User: The target is a CBS domain-containing protein from Haloarculaceae, possibly just one domain of it. Where does this 68-residue minibinder sit on it?

Target: MTETAVEEIMTTPVLTVAPDETLSDAAWAMRDTAIKSVAVIDADCEPVGILTSTDFVQLAADDVDPSETTVEERMTTTVETIGPDATVSEAATYLLDSGFNHIPVVDGDVVGILTTTDILRHTASTAPA

Starting binder: SHPTRMSVIVRVDKESYFVKLVYIREEYGSSFLWMAYRKKRRVKDEVILEKIDNYLIGIVEDIDRRNQ

Predicted starting complex, target first:
């Protein structure tokens, strides 16, 4: 019995920003695309962090000016990743245990972002109408 | 109108491509310009470029739908 692989349900394409871009610029791109999480990619094309809508909630709570604050100042830098061949069950367990709602999917490069919404959508697709 | 600059990672045939995109909203529609890279080298394979274009068209259509 093969379980569903993360790559089959993960969010693609991956929106990206540079670490030295302003949070205001990141917010504009996230709003225009309606994408809730963004991979932070440096000038060497290396993934260095993740920025999410939750980070903007914290920014507002801290009364910080997003036009004068860089992505790298507020991004999460110590994010665990998962491979595209990992099972949805493994990913769900990680997200539950960690309390995170997003995990970058990496296969040398960032290839996707798996979200709790992706897992819920997959689970719902197997439910009776 | 104001162009919106963004970058996305697009996966085609299990390979990741870095795409720099400029989205331009106009009165009677939208348009976009883009360039794709694989490991810092510009992609020139027309089959790959067509597949990336199809992905990007889908993204732009979703943006247009959501902004109505």
């Amino acid at each position: 019995m093969t379980e569903t692989a993360v790559e089959e349900i993960m969010t693609t394409p991956v929106l990206t920003v540079a670490p030295d871009e302003t949070l205001s610029d990141a917010a504009w791109a996230m709003r225009d695309t309606a994408i809730k999480s963004v991979a932070v990619i440096d000038a060497d094309c290396e993934p260095v962090g993740i920025l999410t809508s939750t980070d903007f909630v914290q920014l507002a709570a801290d009364d910080v000016d997003p036009s004068e604050t860089t992505v790298e100042e507020r991004m999460t830098t110590t994010v665990e990743t998962i491979g595209p061949d990992a099972t949805v069950s493994e990913a769900a367990t990680y997200l539950l245990d960690s309390g995170f709602n997003h995990i970058p999917v990496v296969d040398g490069d960032v290839v996707g972002i798996l979200t709790t919404t992706d897992i819920l959508r997959h689970t719902a697709s197997t439910a009776p109408a | 109108s104001h162009p919106t600059r963004m970058s996305v990672i697009v996966r085609v045939d299990k390979e990741s491509y870095f795409v720099k995109l400029v989205y331009i909203r106009e009165e009677y529609g939208s348009s976009f310009l883009w360039m794709a890279y694989r490991k810092k080298r510009r992609v020139k394979d027309e089959v790959i470029l067509e597949k990336i274009d199809n992905y990007l068209i889908g993204i732009v259509e979703d943006i247009d739908r959501r902004n109505q």

Advisor: All structures and binding effects here are predictions; none of these binders has been made or tested. The binder's first strand pairs with the target strand running from Val14 to Thr16, while its helix lies against target Pro13, Thr33 and Ala34. Around this core, binder Arg11, Arg38 and Lys40 form salt bridges with target Glu7, Asp109 and Asp44, respectively.

User: Do Arg11→Trp and Arg66→Trp together reduce the binder's affinity?

Advisor: Yes, predicted affinity falls sharply. In the starting binder, Arg11 pairs with target Glu7, and Arg66 hydrogen-bonds to the backbone of target Thr33. With two bulky, neutral rings instead, the variant has no reliable placement, and neither edit can be singled out.

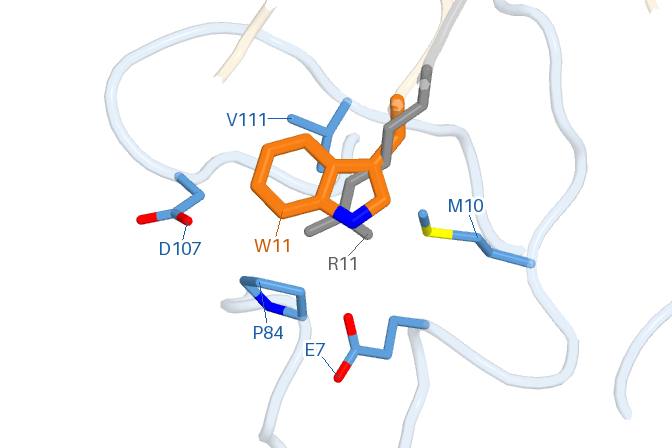
Arg11→Trp, with the old side chain gray, the new one orange, and target residues including Glu7 and Val111 blue. Here and below, any dashes link polar atoms that lie close in one sampled model; only those that persist from model to model count as bonds in the text.

User: Can you tell me whether Pro3→Ile with Tyr55→Glu damages the interface?

Advisor: No, binding is predicted to benefit, and this becomes the best design so far. Binder position 3, on the first strand, makes no lasting contact either way, and Glu55 on the helix only grazes target Pro13. Contacts shift elsewhere, with binder Ser7 gaining a hydrogen bond to target Glu21, but they do not clearly explain the gain.

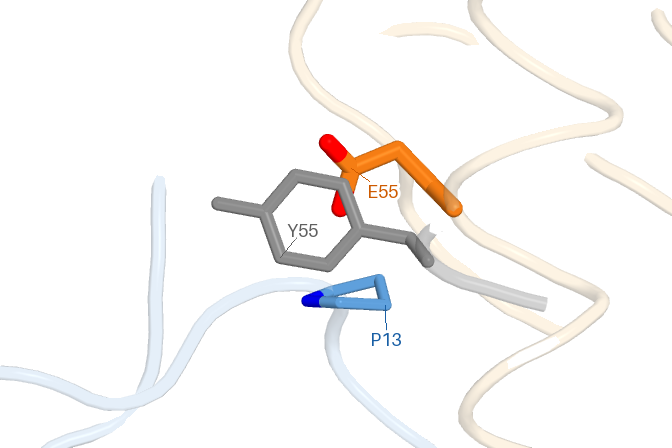
Tyr55→Glu beside target Pro13.

User: Evaluate Met6→Thr with Phe18→Trp: better binder, worse binder, or equivalent?

Advisor: A worse binder, as modelled. On the first strand, Met6 rests against target Thr33, whereas the shorter threonine only brushes Leu15 and Ala29. On the second strand, Trp18 trades contact with target Asp42 and Ala43 for Cys45 and a hydrogen bond to Thr16. Either edit could be responsible.

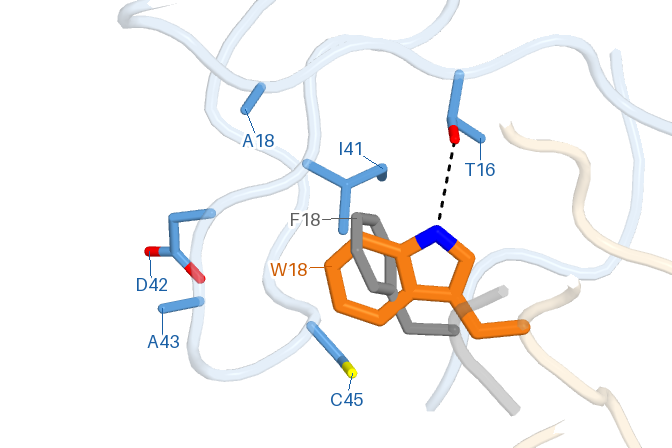
Phe18→Trp among target Thr16, Asp42, Ala43 and Cys45.

User: Does Met6→Gln alone reduce affinity?

Advisor: Yes, the predicted drop is large. Glutamine lies against target Leu15 instead of Thr33, and binder His2 and Thr4 lose contact with target Trp28. Methionine's long, nonpolar chain may help seat this end of the strand in a way that polar replacements cannot.

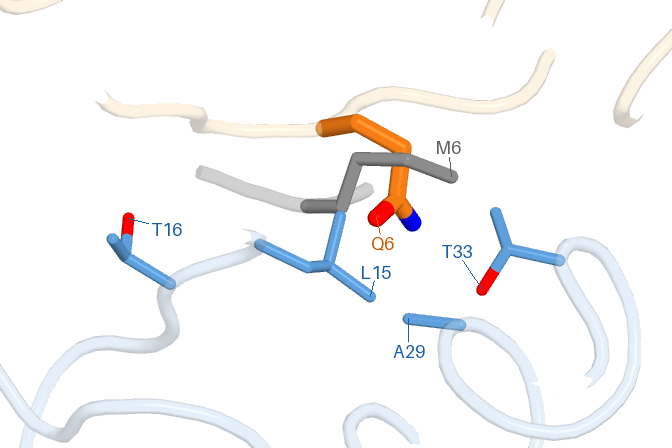
Met6→Gln near target Leu15 and Thr33.

User: Would Lys40→Asn damage the interface?

Advisor: Yes, binding is expected to suffer. This binder loop residue still reaches target Asp44, but a hydrogen bond replaces the salt bridge, suggesting that the positive charge matters.

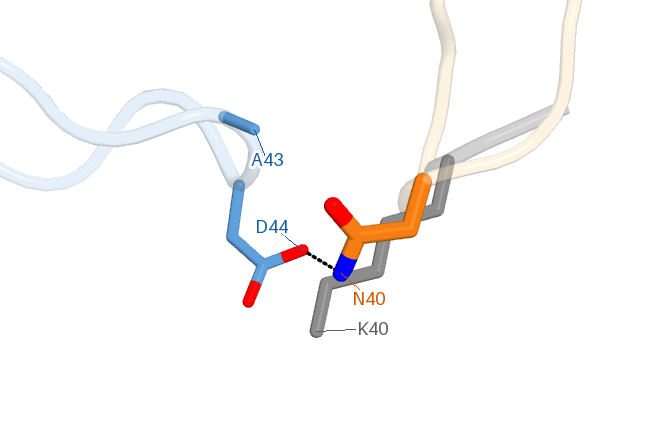
Lys40→Asn beside target Ala43 and Asp44.

User: Is Arg66→Met better, worse, or equivalent?

Advisor: Equivalent in the prediction, so Arg66 stays. In the best design so far, this helix residue simply leans on target Thr33. Methionine does the same and also reaches Ala34, so charge seems dispensable here.

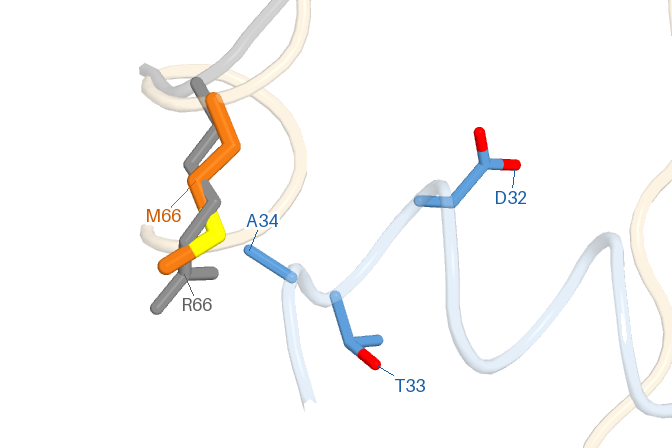
Arg66→Met near target Asp32, Thr33 and Ala34.

User: Does Ile9→Phe weaken binding?

Advisor: No, predicted affinity is about the same, and Ile9 is kept. Isoleucine makes a backbone hydrogen bond with target Val14 and touches Thr16, Ile41 and Cys45. Phenylalanine instead meets target Glu7, Met10, Thr12 and Val111, with a backbone hydrogen bond to Thr12. The new contacts may roughly repay the lost ones.

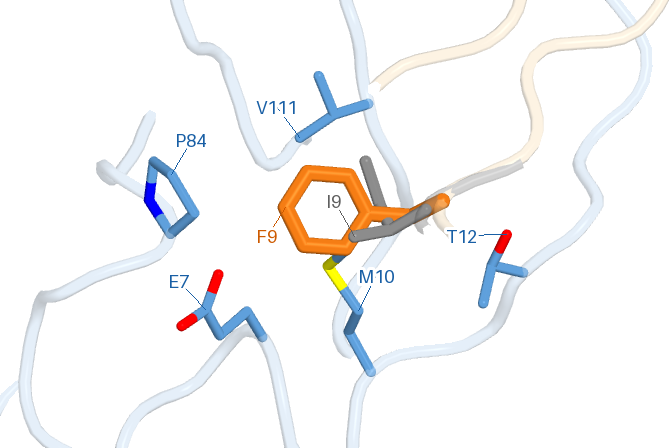
Ile9→Phe near target Glu7, Met10, Thr12 and Val111, with the old binder laid onto the new pose.

User: Can you say whether Ser7→Lys with Phe18→Leu harms the interface?

Advisor: Yes, modelled binding suffers. On the first strand, Lys7 turns a hydrogen bond with target Glu21 into a salt bridge. Leu18 gives up the ring's contacts with target Asp42 and Ala43 and only skims Thr16 and Cys45. This variant cannot separate the two effects.

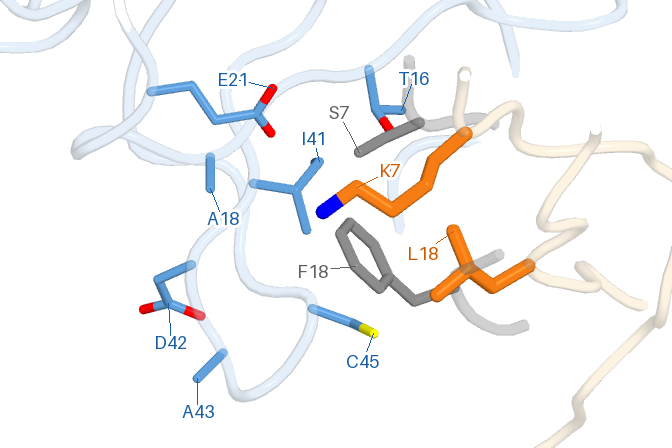
Ser7→Lys and Phe18→Leu with target Thr16, Glu21, Asp42, Ala43 and Cys45.

User: How does Arg25→Tyr compare: better, worse, or equivalent?

Advisor: Far worse by prediction, with no dependable bound arrangement. Arg25, on the binder's second strand, sits near target Arg31, a like charge, but also forms a salt bridge with Asp32. That attraction may be worth more than any relief from repulsion.

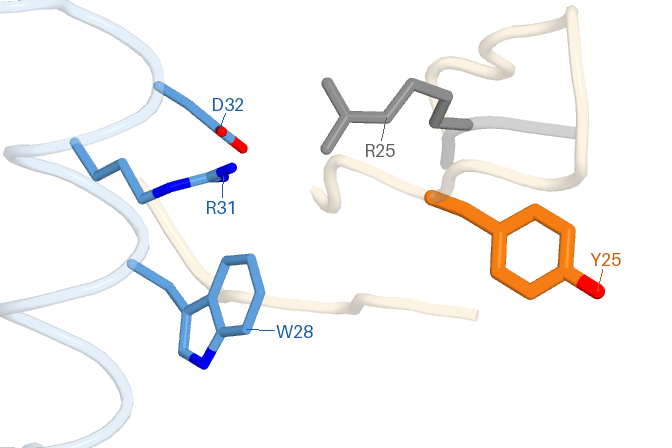
Arg25→Tyr near target Trp28, Arg31 and Asp32, with the variant laid onto the earlier design's pose.

User: Does Ser7→Lys by itself lower affinity?

Advisor: Yes, it lowers computed affinity. Lysine keeps the backbone pairing with target Thr16 and forms a salt bridge with Glu21, but serine's close fit against Thr16 goes, and binder His2 and Thr4 come away from target Trp28. These losses may outweigh the new charge pair.

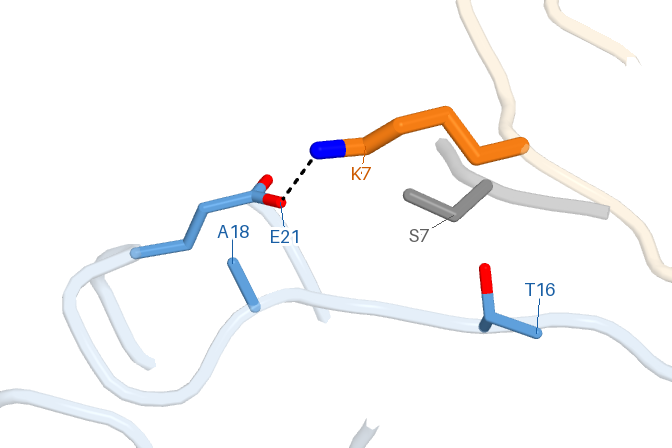
Ser7→Lys beside target Thr16, Ala18 and Glu21.

User: Would Ile59→Phe damage the interface?

Advisor: No, it is predicted to help, and it joins the best design so far. This helix position keeps its contact with target Pro13 and now reaches Ile35 instead of Leu15, so the larger ring plausibly fills that nonpolar patch better. Meanwhile, binder Ser7 loses its fit against target Thr16 and its hydrogen bond to Glu21, though it gains a backbone hydrogen bond to Thr16.

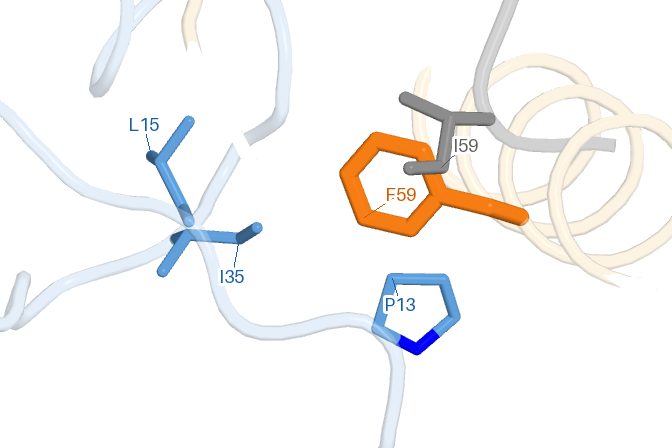
Ile59→Phe among target Pro13, Leu15 and Ile35.

User: Evaluate Lys40→Gly: better, worse, or equivalent?

Advisor: A much worse binder, as predicted. The salt bridge with target Asp44 disappears, and glycine makes no stable contact in its place. As with asparagine, the lost charge probably matters, and glycine may also loosen the loop.

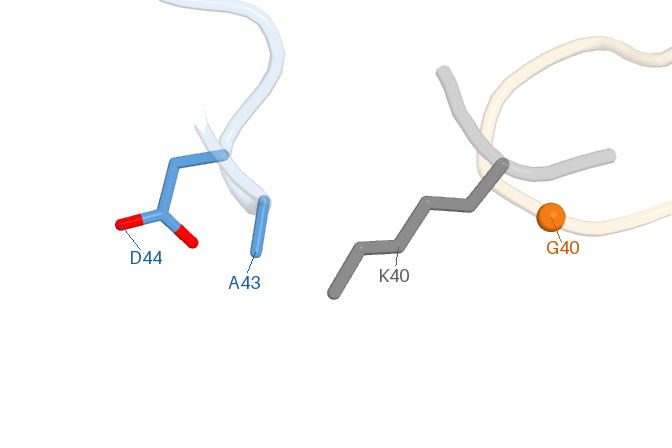
Lys40→Gly beside target Ala43 and Asp44.

User: Do Arg11→Trp and Ile63→Gln together reduce affinity?

Advisor: Yes, modelled affinity drops steeply. Trp11 still touches target Met10 and Val111 but cannot form the salt bridge with Glu7, although binder Lys14 picks one up. On the helix, Gln63 still meets target Thr33, with a more polar side chain. The cost could come from either edit or both.

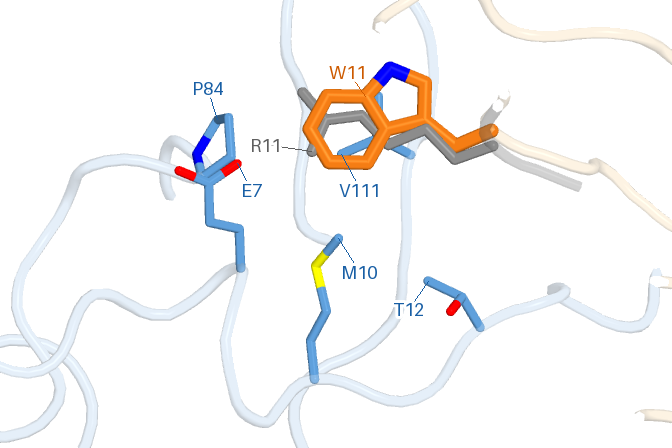
Arg11→Trp near target Glu7, Met10 and Val111.

User: Can you tell me whether Val8→Lys hurts the interface?

Advisor: Yes, binding is expected to suffer badly, and no convincing complex emerges. Val8, in the middle of the binder's pairing strand, nestles against target Pro13, Val14 and Leu15. A long, charged side chain probably fits poorly on that nonpolar surface.

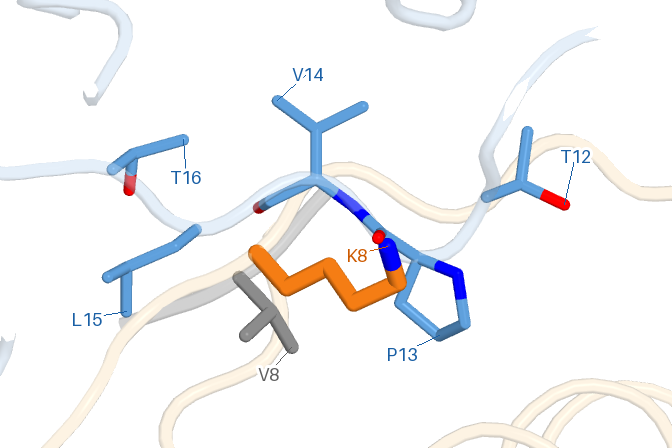
Val8→Lys near target Pro13, Val14 and Leu15, with the variant laid onto the earlier design's pose.

User: Does Ser16→Tyr make a better, worse, or equivalent binder?

Advisor: A far worse one in the prediction. Ser16, on the second strand, touches target Asp109 and hydrogen-bonds to the backbone of Val110. Tyrosine exchanges both for contact with target Val111, while binder Arg11 loses its contacts with target Met10 and Val111, and binder Arg38 its salt bridge with Asp109. The ring seems to crowd its neighbours.

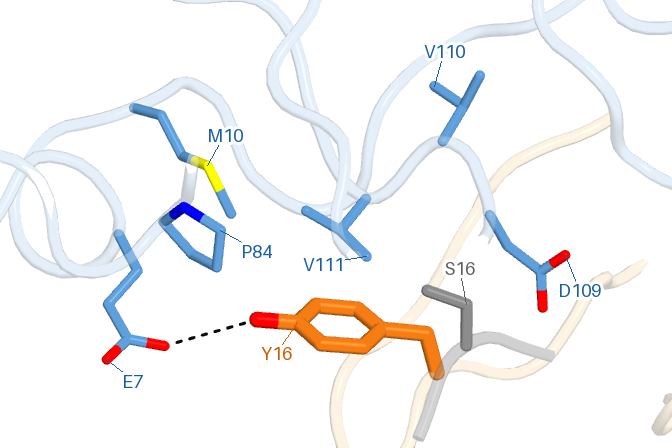
Ser16→Tyr among target Asp109, Val110 and Val111.

User: Does Ser7→Lys reduce the affinity of the design carrying Phe59?

Advisor: No, here it raises predicted affinity, giving a new best design so far. Lys7 keeps both backbone hydrogen bonds to target Thr16 and adds the salt bridge with Glu21, while binder Phe18 gains contact with target Ile41. The same edit hurts before Phe59 is present. With Phe59, serine has already lost its bond to Glu21 and its fit against Thr16, so replacing it may cost less.

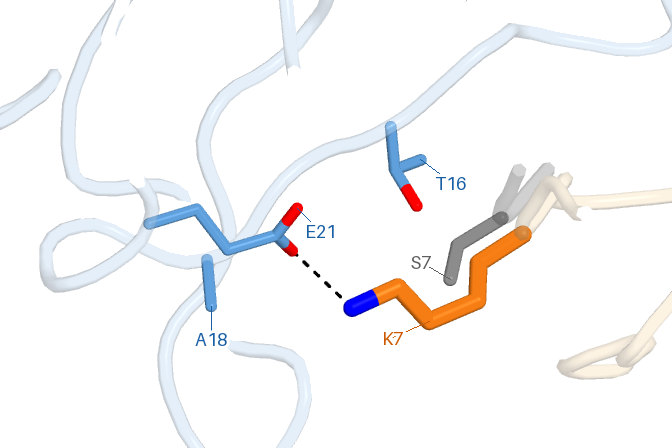
Ser7→Lys with target Thr16, Ala18 and Glu21.

User: Would Arg11→Tyr damage the interface?

Advisor: Yes, predicted binding suffers greatly, and the variant has no well-defined position on the target. Arg11 pairs with target Glu7 while lying against Val111. Tyrosine cannot supply that charge, a likely problem for both variants with tryptophan here too.

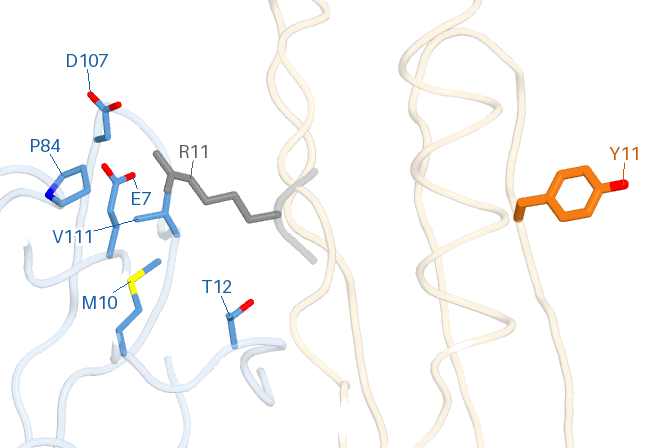
Arg11→Tyr near target Glu7, Met10 and Val111, with the variant laid onto the earlier design's pose.

User: Which design is best overall?

Advisor: The one carrying Pro3→Ile, Ser7→Lys, Tyr55→Glu and Ile59→Phe. It is predicted to bind far better than the start, with a confidently modelled interface.

Its sequence is: SHITRMKVIVRVDKESYFVKLVYIREEYGSSFLWMAYRKKRRVKDEVILEKIDNELIGFVEDIDRRNQ

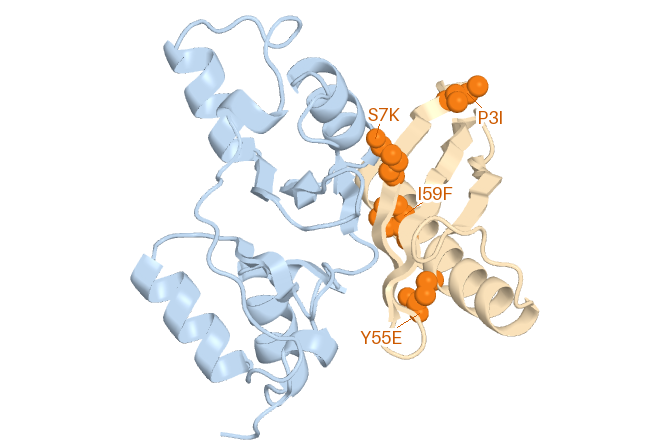
The whole final complex, with the target pale blue, the binder pale orange, and side chains that differ from the start as orange spheres.

User: What does this target want from a binder?

Advisor: The predictions favor a strand whose backbone pairs with target Val14 and Thr16, supported by nonpolar side chains: binder Met6 against target Leu15 and Thr33, binder Val8 over target Pro13 to Leu15, and binder Phe59 against target Pro13 and Ile35.

Around that core, they favor positive charges facing the target's acidic residues, especially binder Arg11 at Glu7, Lys40 at Asp44 and probably Arg25 near Asp32. Binder Lys7 at Glu21 helps only in the design carrying Phe59, so an added salt bridge needs judging in context. Binder position 16 appears to suit a small hydrogen-bonding residue, while positions 9 and 66 tolerate phenylalanine and methionine, respectively.

On the binder, the predictions argue against polar or charged replacements at positions 6 and 8, neutral ones at 11, 25 and 40, and a bulky ring at 16.